# Fitting an antibody Fv to a PIN domain protein

A glutamate projects from a helix of the target, a PIN domain-containing protein from Pseudomonadota, and meets both chains of the starting antibody Fv. It forms a salt bridge with a light-chain lysine and a hydrogen bond with a heavy-chain tyrosine.

Target sequence: MKAVDTNIIVRYVTQDDPSQSPIAEHFLLTNECFISDTVLLETAWVLRSSYRMRRKDLAATLRDILRLPSVCVADRDLVEWAIHRFEAGADFADMMHILGGRDTDGFVSFETNLAGLAGSSSPIPVETLA

Starting design: VH: QVQLQESGPGLVKPSETLSLTCTVSGFYNTFFQAHWVRQAPGKGLEWLGVINFRESTSYNTPFTSRLTISVDTSKNQFSLKLSSVTAADTAVYYCARYSGLGGDHWGQGTLVTVSS VL: EIVLTQSPDFQSVTPKEKVTITCRASQSVDFLLHWYQQKPDQSPKLLIKHATVLESGIPSRFSGSGSGTDFTLTINSLEAEDAATYYCQQSLGGIYTFGQGTKLEIK

Backbone model:
Amino acid sequence: MKAVDTNIIVRYVTQDDPSQSPIAEHFLLTNECFISDTVLLETAWVLRSSYRMRRKDLAATLRDILRLPSVCVADRDLVEWAIHRFEAGADFADMMHILGGRDTDGFVSFETNLAGLAGSSSPIPVETLA
Amino acid sequence: QVQLQESGPGLVKPSETLSLTCTVSGFYNTFFQAHWVRQAPGKGLEWLGVINFRESTSYNTPFTSRLTISVDTSKNQFSLKLSSVTAADTAVYYCARYSGLGGDHWGQGTLVTVSS
Amino acid sequence: EIVLTQSPDFQSVTPKEKVTITCRASQSVDFLLHWYQQKPDQSPKLLIKHATVLESGIPSRFSGSGSGTDFTLTINSLEAEDAATYYCQQSLGGIYTFGQGTKLEIK
């Protein structure tokens, strides 16, 4: 199993490079690959900001990446939660940050709407500082 | 479930331009490679060209002077124009679409006959 | 320009037999070799991509091997529905080329 960089995923998903995209696809299809939370976050950001993917399309794309048989992530259920909340309107980076704190007593923020955006299925409580 | 459908005239006169459209339905993927492939009666498959989501094109060498592939993302369509046709251009024309996550999809093919 | 040469052009085969089809490229295409099946009066269907990777929904009796210039498609236990023409295709550098095809008939 090998961890992959964001560009491997982006070249595969977008097929935008006639040299690198086939290589990236071949690697992802023929090797056991780990995608870290930070790489998932960066992938989402690149696809949204550089390729202008709409929220619904990006959520579907992230789910399809997780469904690749060769792909492993640290916590599939929590990544699925983050994608679900993102599709419903939450910021994906915020959801991934909350997920990153999953072994703590809670996530603290100044954002008044974050607890609602994370929802009742949040892995940890979300507290607003006043 | 992605579906592709070729459309256009089934009969084209020699020296005129063959024009086909492929309509894609059941699809929300931003990223694609869209291909045109043809097959003369009783013959093998011949790749004509490709266009991607950035509208970058590549054409098979014999067709570079006669072939134009274009895309209209607002209509989920891509098109082929082949100029100066002869009887040798009589074939079944297929459109096909590939995306890394979405896989491979082909239309049913449409016969175009070049005849006076 | 890359030329793909398939062998044989035609093969008459008995059900349950193992069938092999070869594809030779005029220069290395690395792993960028794909196999298509076309049944009579149907559109082509992708069977194998990147020489060895079975496409989703394709029966496990199909397999591919090779790299560089020499590639093989194998059907390990032929079924009657496998009567079709098989094409290899290369995609090096974003330029695509088909082999001439191999027609398989039953009996």

Binder residues carry the prefix H: for the heavy chain or L: for the light chain, while target residues have no prefix. Numbering is sequential along each chain and follows no antibody scheme. All structures and outcomes here are predictions from a model, and none has been verified by experiment.

Each trial makes one substitution in the working design, the best so far, and is compared with it.

## Trial 1. H:L101T

H:L101T, in CDR-H3, is predicted to impair binding. The leucine lies against Y12, V13, D64, I65 and L68, a largely nonpolar patch. The shorter, polar threonine leaves this patch and hydrogen bonds to E25, while L:H50 loses contact with P22. The new bonds apparently do not repay the loss of buried nonpolar surface, and leucine stays.

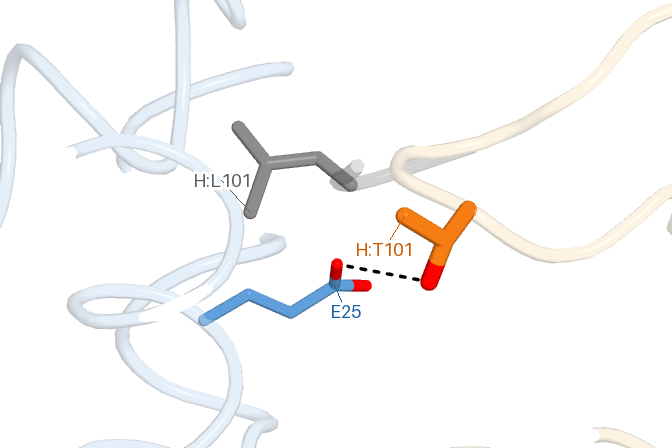
H:L101T near E25, with the old binder laid onto the new pose, the old side chain in gray, the new one in orange and the target's residues in blue. Dashes in these pictures mark polar contacts in a single prediction; a bond that most other predictions lack is treated as absent in the text.

## Trial 2. L:G93A

With L:G93A, in CDR-L3, predicted affinity is essentially unchanged. Glycine has no lasting contact with the target, and the added methyl group only grazes P18. So marginal a contact probably buries too little to matter, and the substitution is not kept.

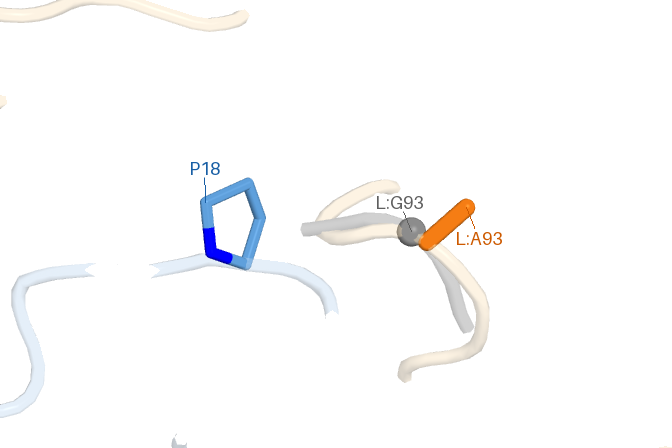
L:G93A beside target residue P18.

## Trial 3. H:G100A

Predicted affinity increases with H:G100A, in CDR-H3. Glycine offers a backbone hydrogen bond to Y12; alanine preserves it and also rests against Y12 and Q15. Elsewhere, L:H50 gains a hydrogen bond to E25. The methyl group plausibly fills a small gap, and it may also steady the loop, since alanine allows fewer backbone conformations than glycine. H:A100 enters the working design.

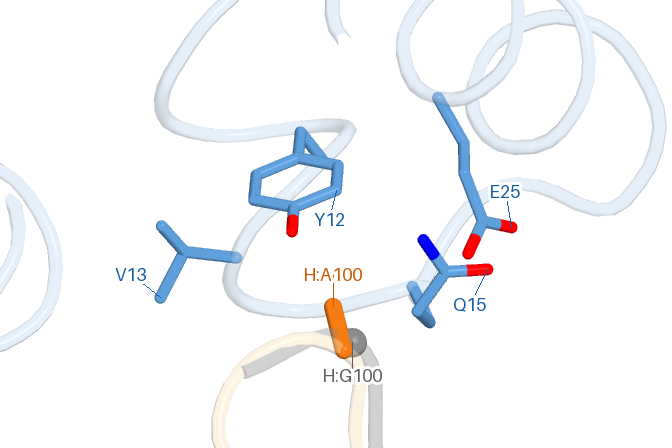
H:G100A among target residues Y12, V13, Q15 and E25.

## Trial 4. L:L32I

The CDR-L1 substitution L:L32I ranks about level with the working design. Both isomers touch P22, suggesting that the proline ring accepts either branching pattern. L:H50 loses its hydrogen bond to the target's H26 at no evident net cost. Leucine is retained.

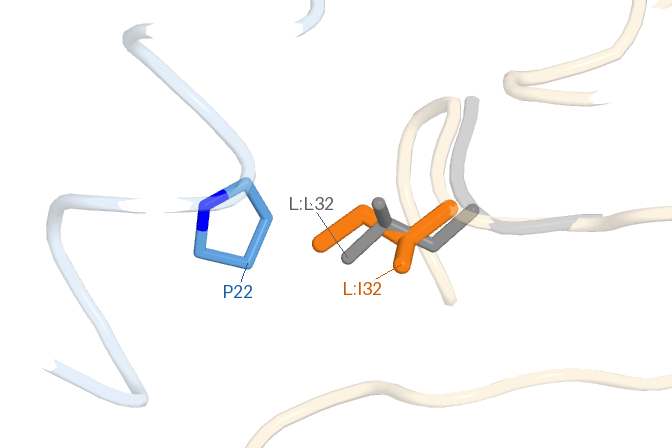
L:L32I next to target residue P22.

## Trial 5. H:Q33Y

H:Q33Y, in CDR-H1, ranks lower. Glutamine only brushes Q15, whereas tyrosine lies against it and hydrogen bonds to its backbone. These added contacts do not explain the decline. The rigid ring may be awkward to accommodate, or its hydroxyl costly to remove from water. The working design is unchanged.

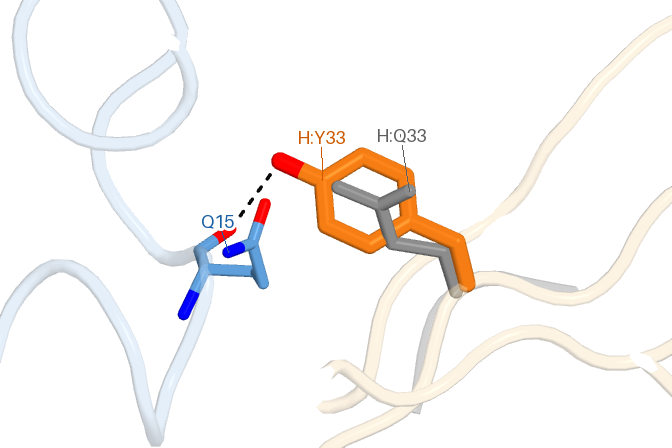
H:Q33Y with target residue Q15.

## Trial 6. H:Q33R

At the same position, H:Q33R has a neutral predicted effect. Arginine turns the glancing contact with Q15 into a hydrogen bond, and H:Y28 gains one to D64. Polar groups give up bonds to water when they pair, which may be why no net benefit appears. Arginine is not adopted.

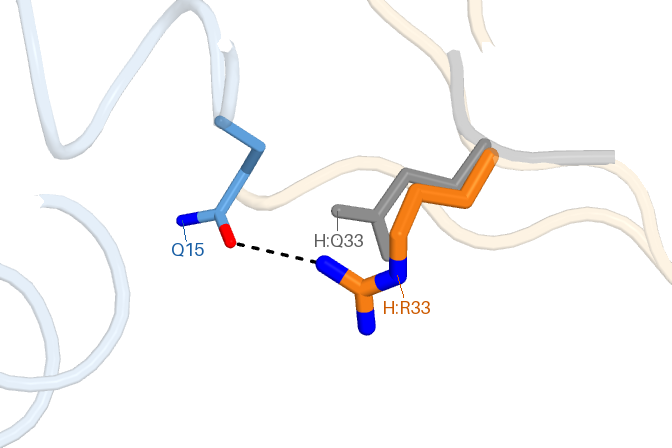
H:Q33R with target residue Q15.

## Trial 7. H:F31Y

Predicted affinity decreases when H:F31Y adds a hydroxyl to this CDR-H1 ring. Phenylalanine nestles among V13, T14, L47, Y51 and M53. Tyrosine hydrogen bonds to the backbone of Y51 but no longer reaches V13 or L47. Meanwhile H:Y98 gains close contact with E25, and L:H50 loses its hydrogen bond to that residue. The hydroxyl seems to draw the ring away from the most hydrophobic part of its pocket, so phenylalanine stays.

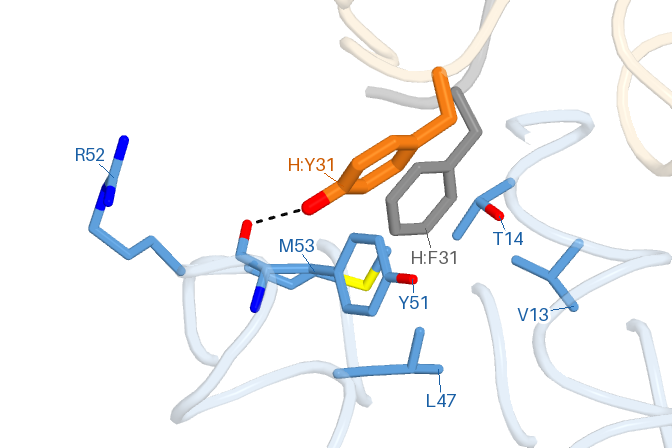
H:F31Y among target residues V13, T14, L47, Y51, R52 and M53.

## Trial 8. H:L101R

The predicted effect of H:L101R, in CDR-H3, is negative. In the working design, leucine contacts Y12, V13, T61, D64 and L68. Arginine forms salt bridges with D57 and D64 and runs along A60 and T61, but gives up Y12, V13 and L68. The hydrogen bond from L:H50 to E25 also disappears. As with threonine, polar interactions appear to be a poor exchange for covering the nonpolar patch, even when the charges are complementary. Leucine is kept.

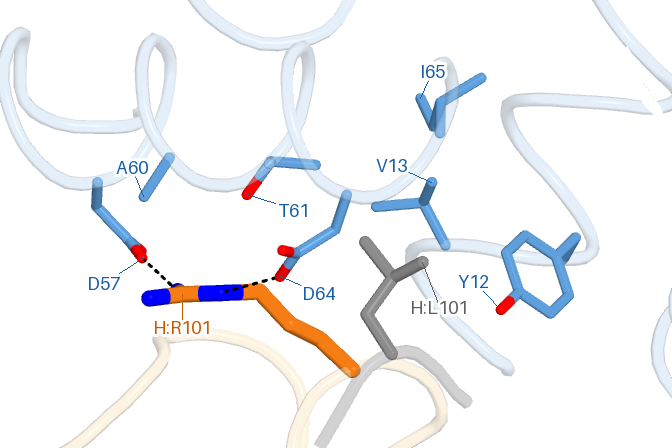
H:L101R with target residues Y12, V13, D57, A60, T61, D64 and I65.

## Trial 9. H:A100L

H:A100L, in CDR-H3, ranks far lower. Leucine touches Y12 and V13 but loses alanine's backbone hydrogen bond to Y12 and its contact with Q15. The disturbance spreads: H:Y98 and L:H50 lose their hydrogen bonds to E25, and H:L101 parts from V13. Taken together, glycine, alanine and leucine suggest a space with room for a methyl group, where a much larger side chain displaces its neighbors. Alanine remains.

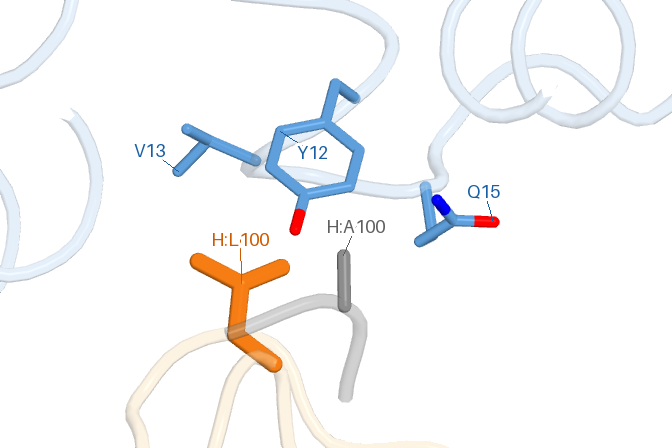
H:A100L beside target residues Y12, V13 and Q15.

## Trial 10. H:Q33L

H:Q33L, in CDR-H1, is predicted to improve binding. Leucine settles against Q15, which glutamine hardly reaches. In addition, H:R54 comes to rest on Y51, and H:Y98 on E25. Since tyrosine and arginine both hydrogen bond to Q15 without benefit, a nonpolar side chain of moderate size seems the better fit here. H:L33 is carried forward alongside H:A100.

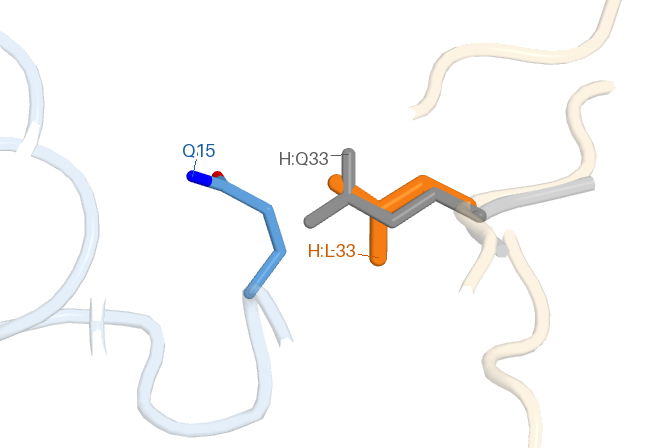
H:Q33L with target residue Q15.

## Trial 11. H:Y28S

Predicted affinity holds steady with H:Y28S, in CDR-H1. Tyrosine hydrogen bonds to D64, while the much shorter serine makes no persistent contact. That bond appears to contribute little, perhaps because water serves the carboxylate equally well. The working design keeps tyrosine.

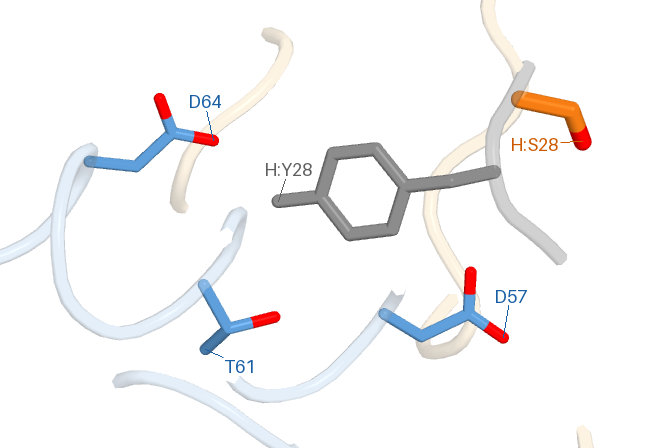
H:Y28S with target residues D57, T61 and D64.

## Trial 12. H:S58N

H:S58N, in CDR-H2, leaves the ranking about where it is. Neither small polar residue engages the target, which fits the lack of effect. H:Y98 loses its close packing with E25 without an apparent penalty. Serine stays.

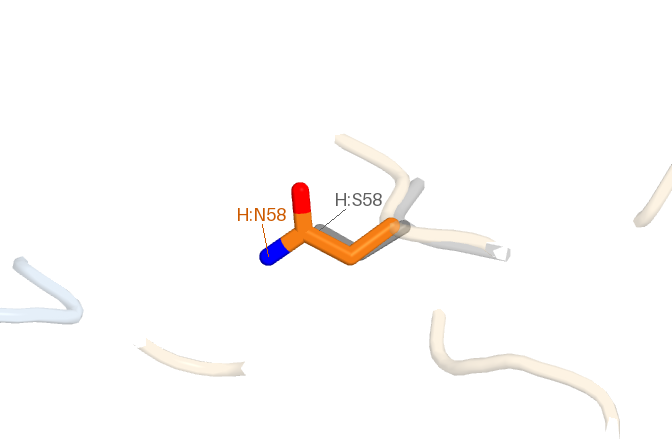
H:S58N, with no target residue near enough to be drawn.

## Trial 13. H:T30P

The predicted effect of H:T30P, in CDR-H1, is negligible. Threonine skims M53 and D57, and proline makes firmer contact with M53 alone. The loop seems to tolerate proline's constrained backbone, but the closer contact brings no clear gain, and threonine is retained.

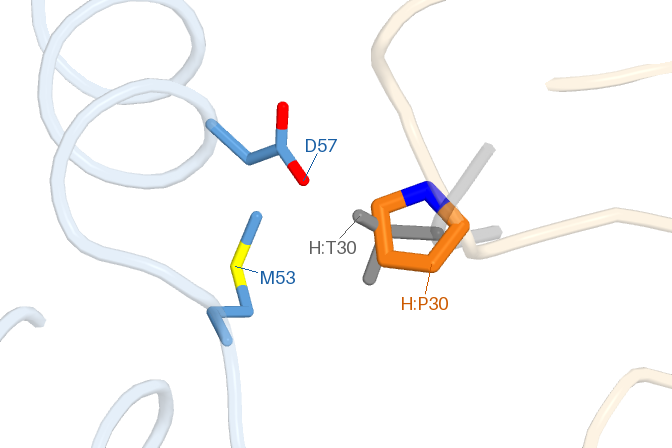
H:T30P near target residues M53 and D57.

## Trial 14. H:Y28H

H:Y28H, in CDR-H1, is predicted neither to improve nor to impair binding. Histidine keeps an aromatic ring but has a shorter reach, and it loses the hydrogen bond to D64 without finding another partner. This agrees with the serine result in suggesting that the bond is dispensable. The substitution is set aside.

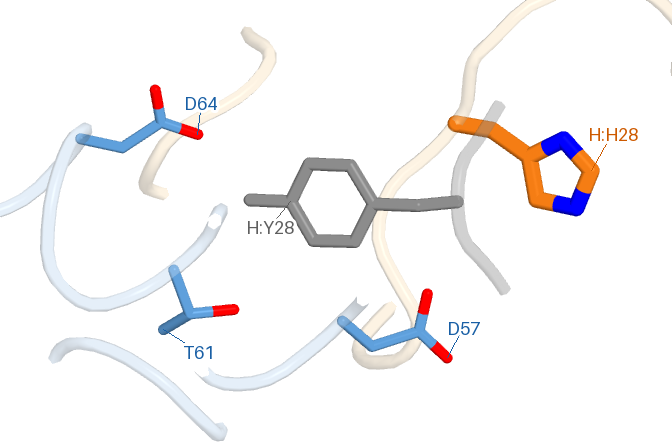
H:Y28H with target residues D57, T61 and D64.

## Trial 15. L:F31Y

A design with L:F31Y, in CDR-L1, ranks about the same. Phenylalanine spans P22, I23 and H26 on the target helix, while tyrosine keeps only H26. Ring contact with this histidine may be the part that matters most. The same added hydroxyl that is unfavorable at H:F31 is thus tolerated here, though it is not adopted.

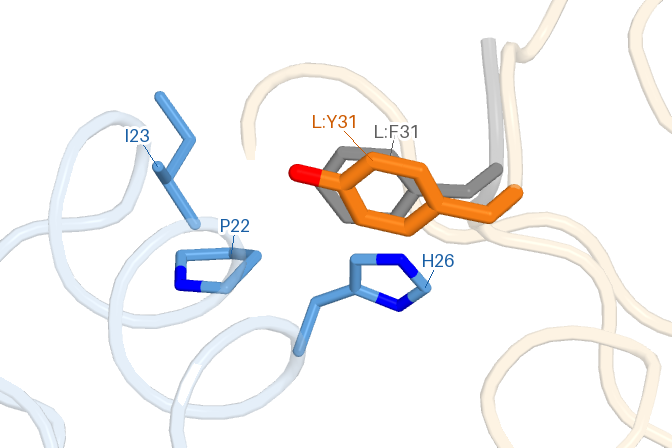
L:F31Y beside target residues P22, I23 and H26.

## Trial 16. L:F31R

With L:F31R at that position, predicted affinity decreases. Arginine touches the target's H26 and hydrogen bonds to it, but leaves P22 and I23. Tyrosine also leaves them, so that loss alone is an unlikely cause. Here, however, L:H50 also loses its hydrogen bond to H26, L:K49 its contact with L29, and H:L101 its contact with L68. Replacing the ring with a flexible, charged chain may unsettle the wider interface. Phenylalanine stays.

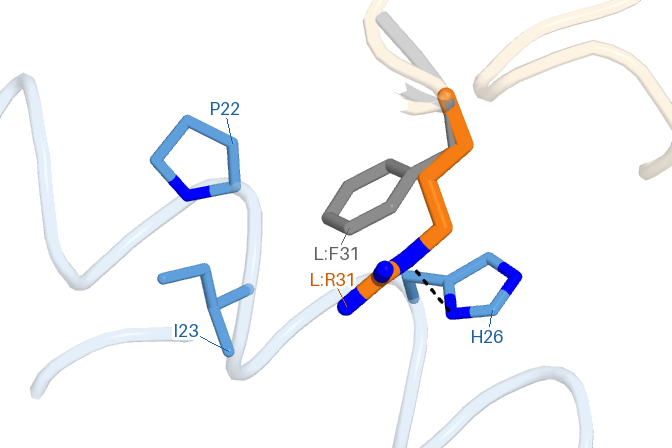
L:F31R beside target residues P22, I23 and H26.

## Trial 17. L:V53I

L:V53I, in CDR-L2, has a positive predicted effect. Valine contacts the target's L29, and isoleucine, one carbon larger, reaches T30 as well. Other contacts shift: H:L101 gains T61 and loses L68, H:Y98 no longer packs closely with E25, and L:K49 parts from L29. Broader coverage of the helix is a plausible source of the gain, and the substitution is kept.

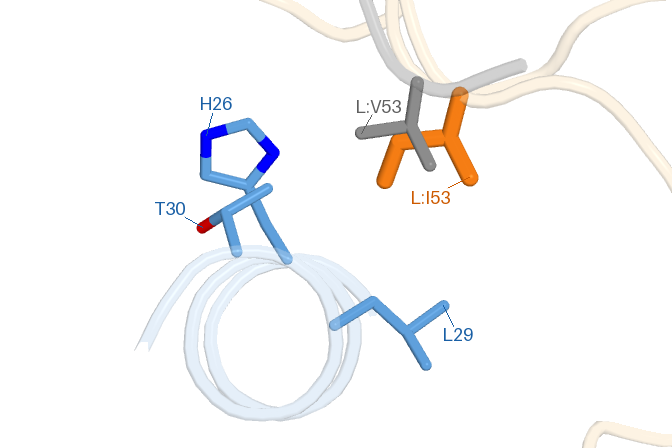
L:V53I with target residues H26, L29 and T30.

## The resulting design

The best design combines H:G100A, H:Q33L and L:V53I. It ranks far higher than the starting design, and its interface is predicted with confidence.

Final design: VH: QVQLQESGPGLVKPSETLSLTCTVSGFYNTFFLAHWVRQAPGKGLEWLGVINFRESTSYNTPFTSRLTISVDTSKNQFSLKLSSVTAADTAVYYCARYSALGGDHWGQGTLVTVSS VL: EIVLTQSPDFQSVTPKEKVTITCRASQSVDFLLHWYQQKPDQSPKLLIKHATILESGIPSRFSGSGSGTDFTLTINSLEAEDAATYYCQQSLGGIYTFGQGTKLEIK

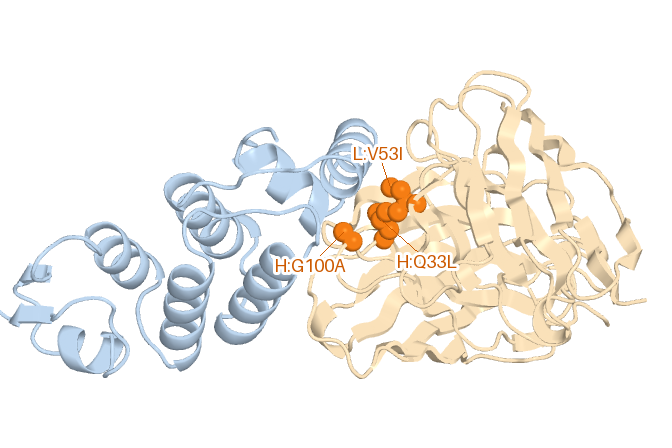
The whole final complex, with the target in pale blue, the binder in pale orange and the side chains that differ from the start as orange spheres.

## What this target wants from a binder

The predictions favor closely fitted nonpolar side chains around target residues Y12 to Q15. Phenylalanine suits H:31, in the pocket lined by V13, L47 and M53, and leucine suits H:101, over Y12 and V13. Alanine is preferred at H:100, against Y12 and Q15, and leucine at H:33, against Q15. Along the helix from P22 to T30, the predictions favor an aromatic ring at L:31, leucine or isoleucine at L:32, and isoleucine at L:53.

E25 retains its salt bridge with the framework residue L:K49 and its hydrogen bond with H:Y98. L:H50 lies along the same helix, H:F53 covers T14, D16 and Y51, and H:R54 rests on Y51. No trial varies these binder positions, so their preferences remain untested.

The modelled results argue against polar or charged replacements at H:101, a hydroxyl on the ring at H:31, bulk at H:100, tyrosine at H:33 and arginine at L:31. The peripheral positions H:28, H:30, H:58 and L:93 are indifferent to the substitutions tried. On this surface, the predictions favor modest nonpolar additions that fit the available space over new hydrogen bonds or salt bridges made at the expense of packing.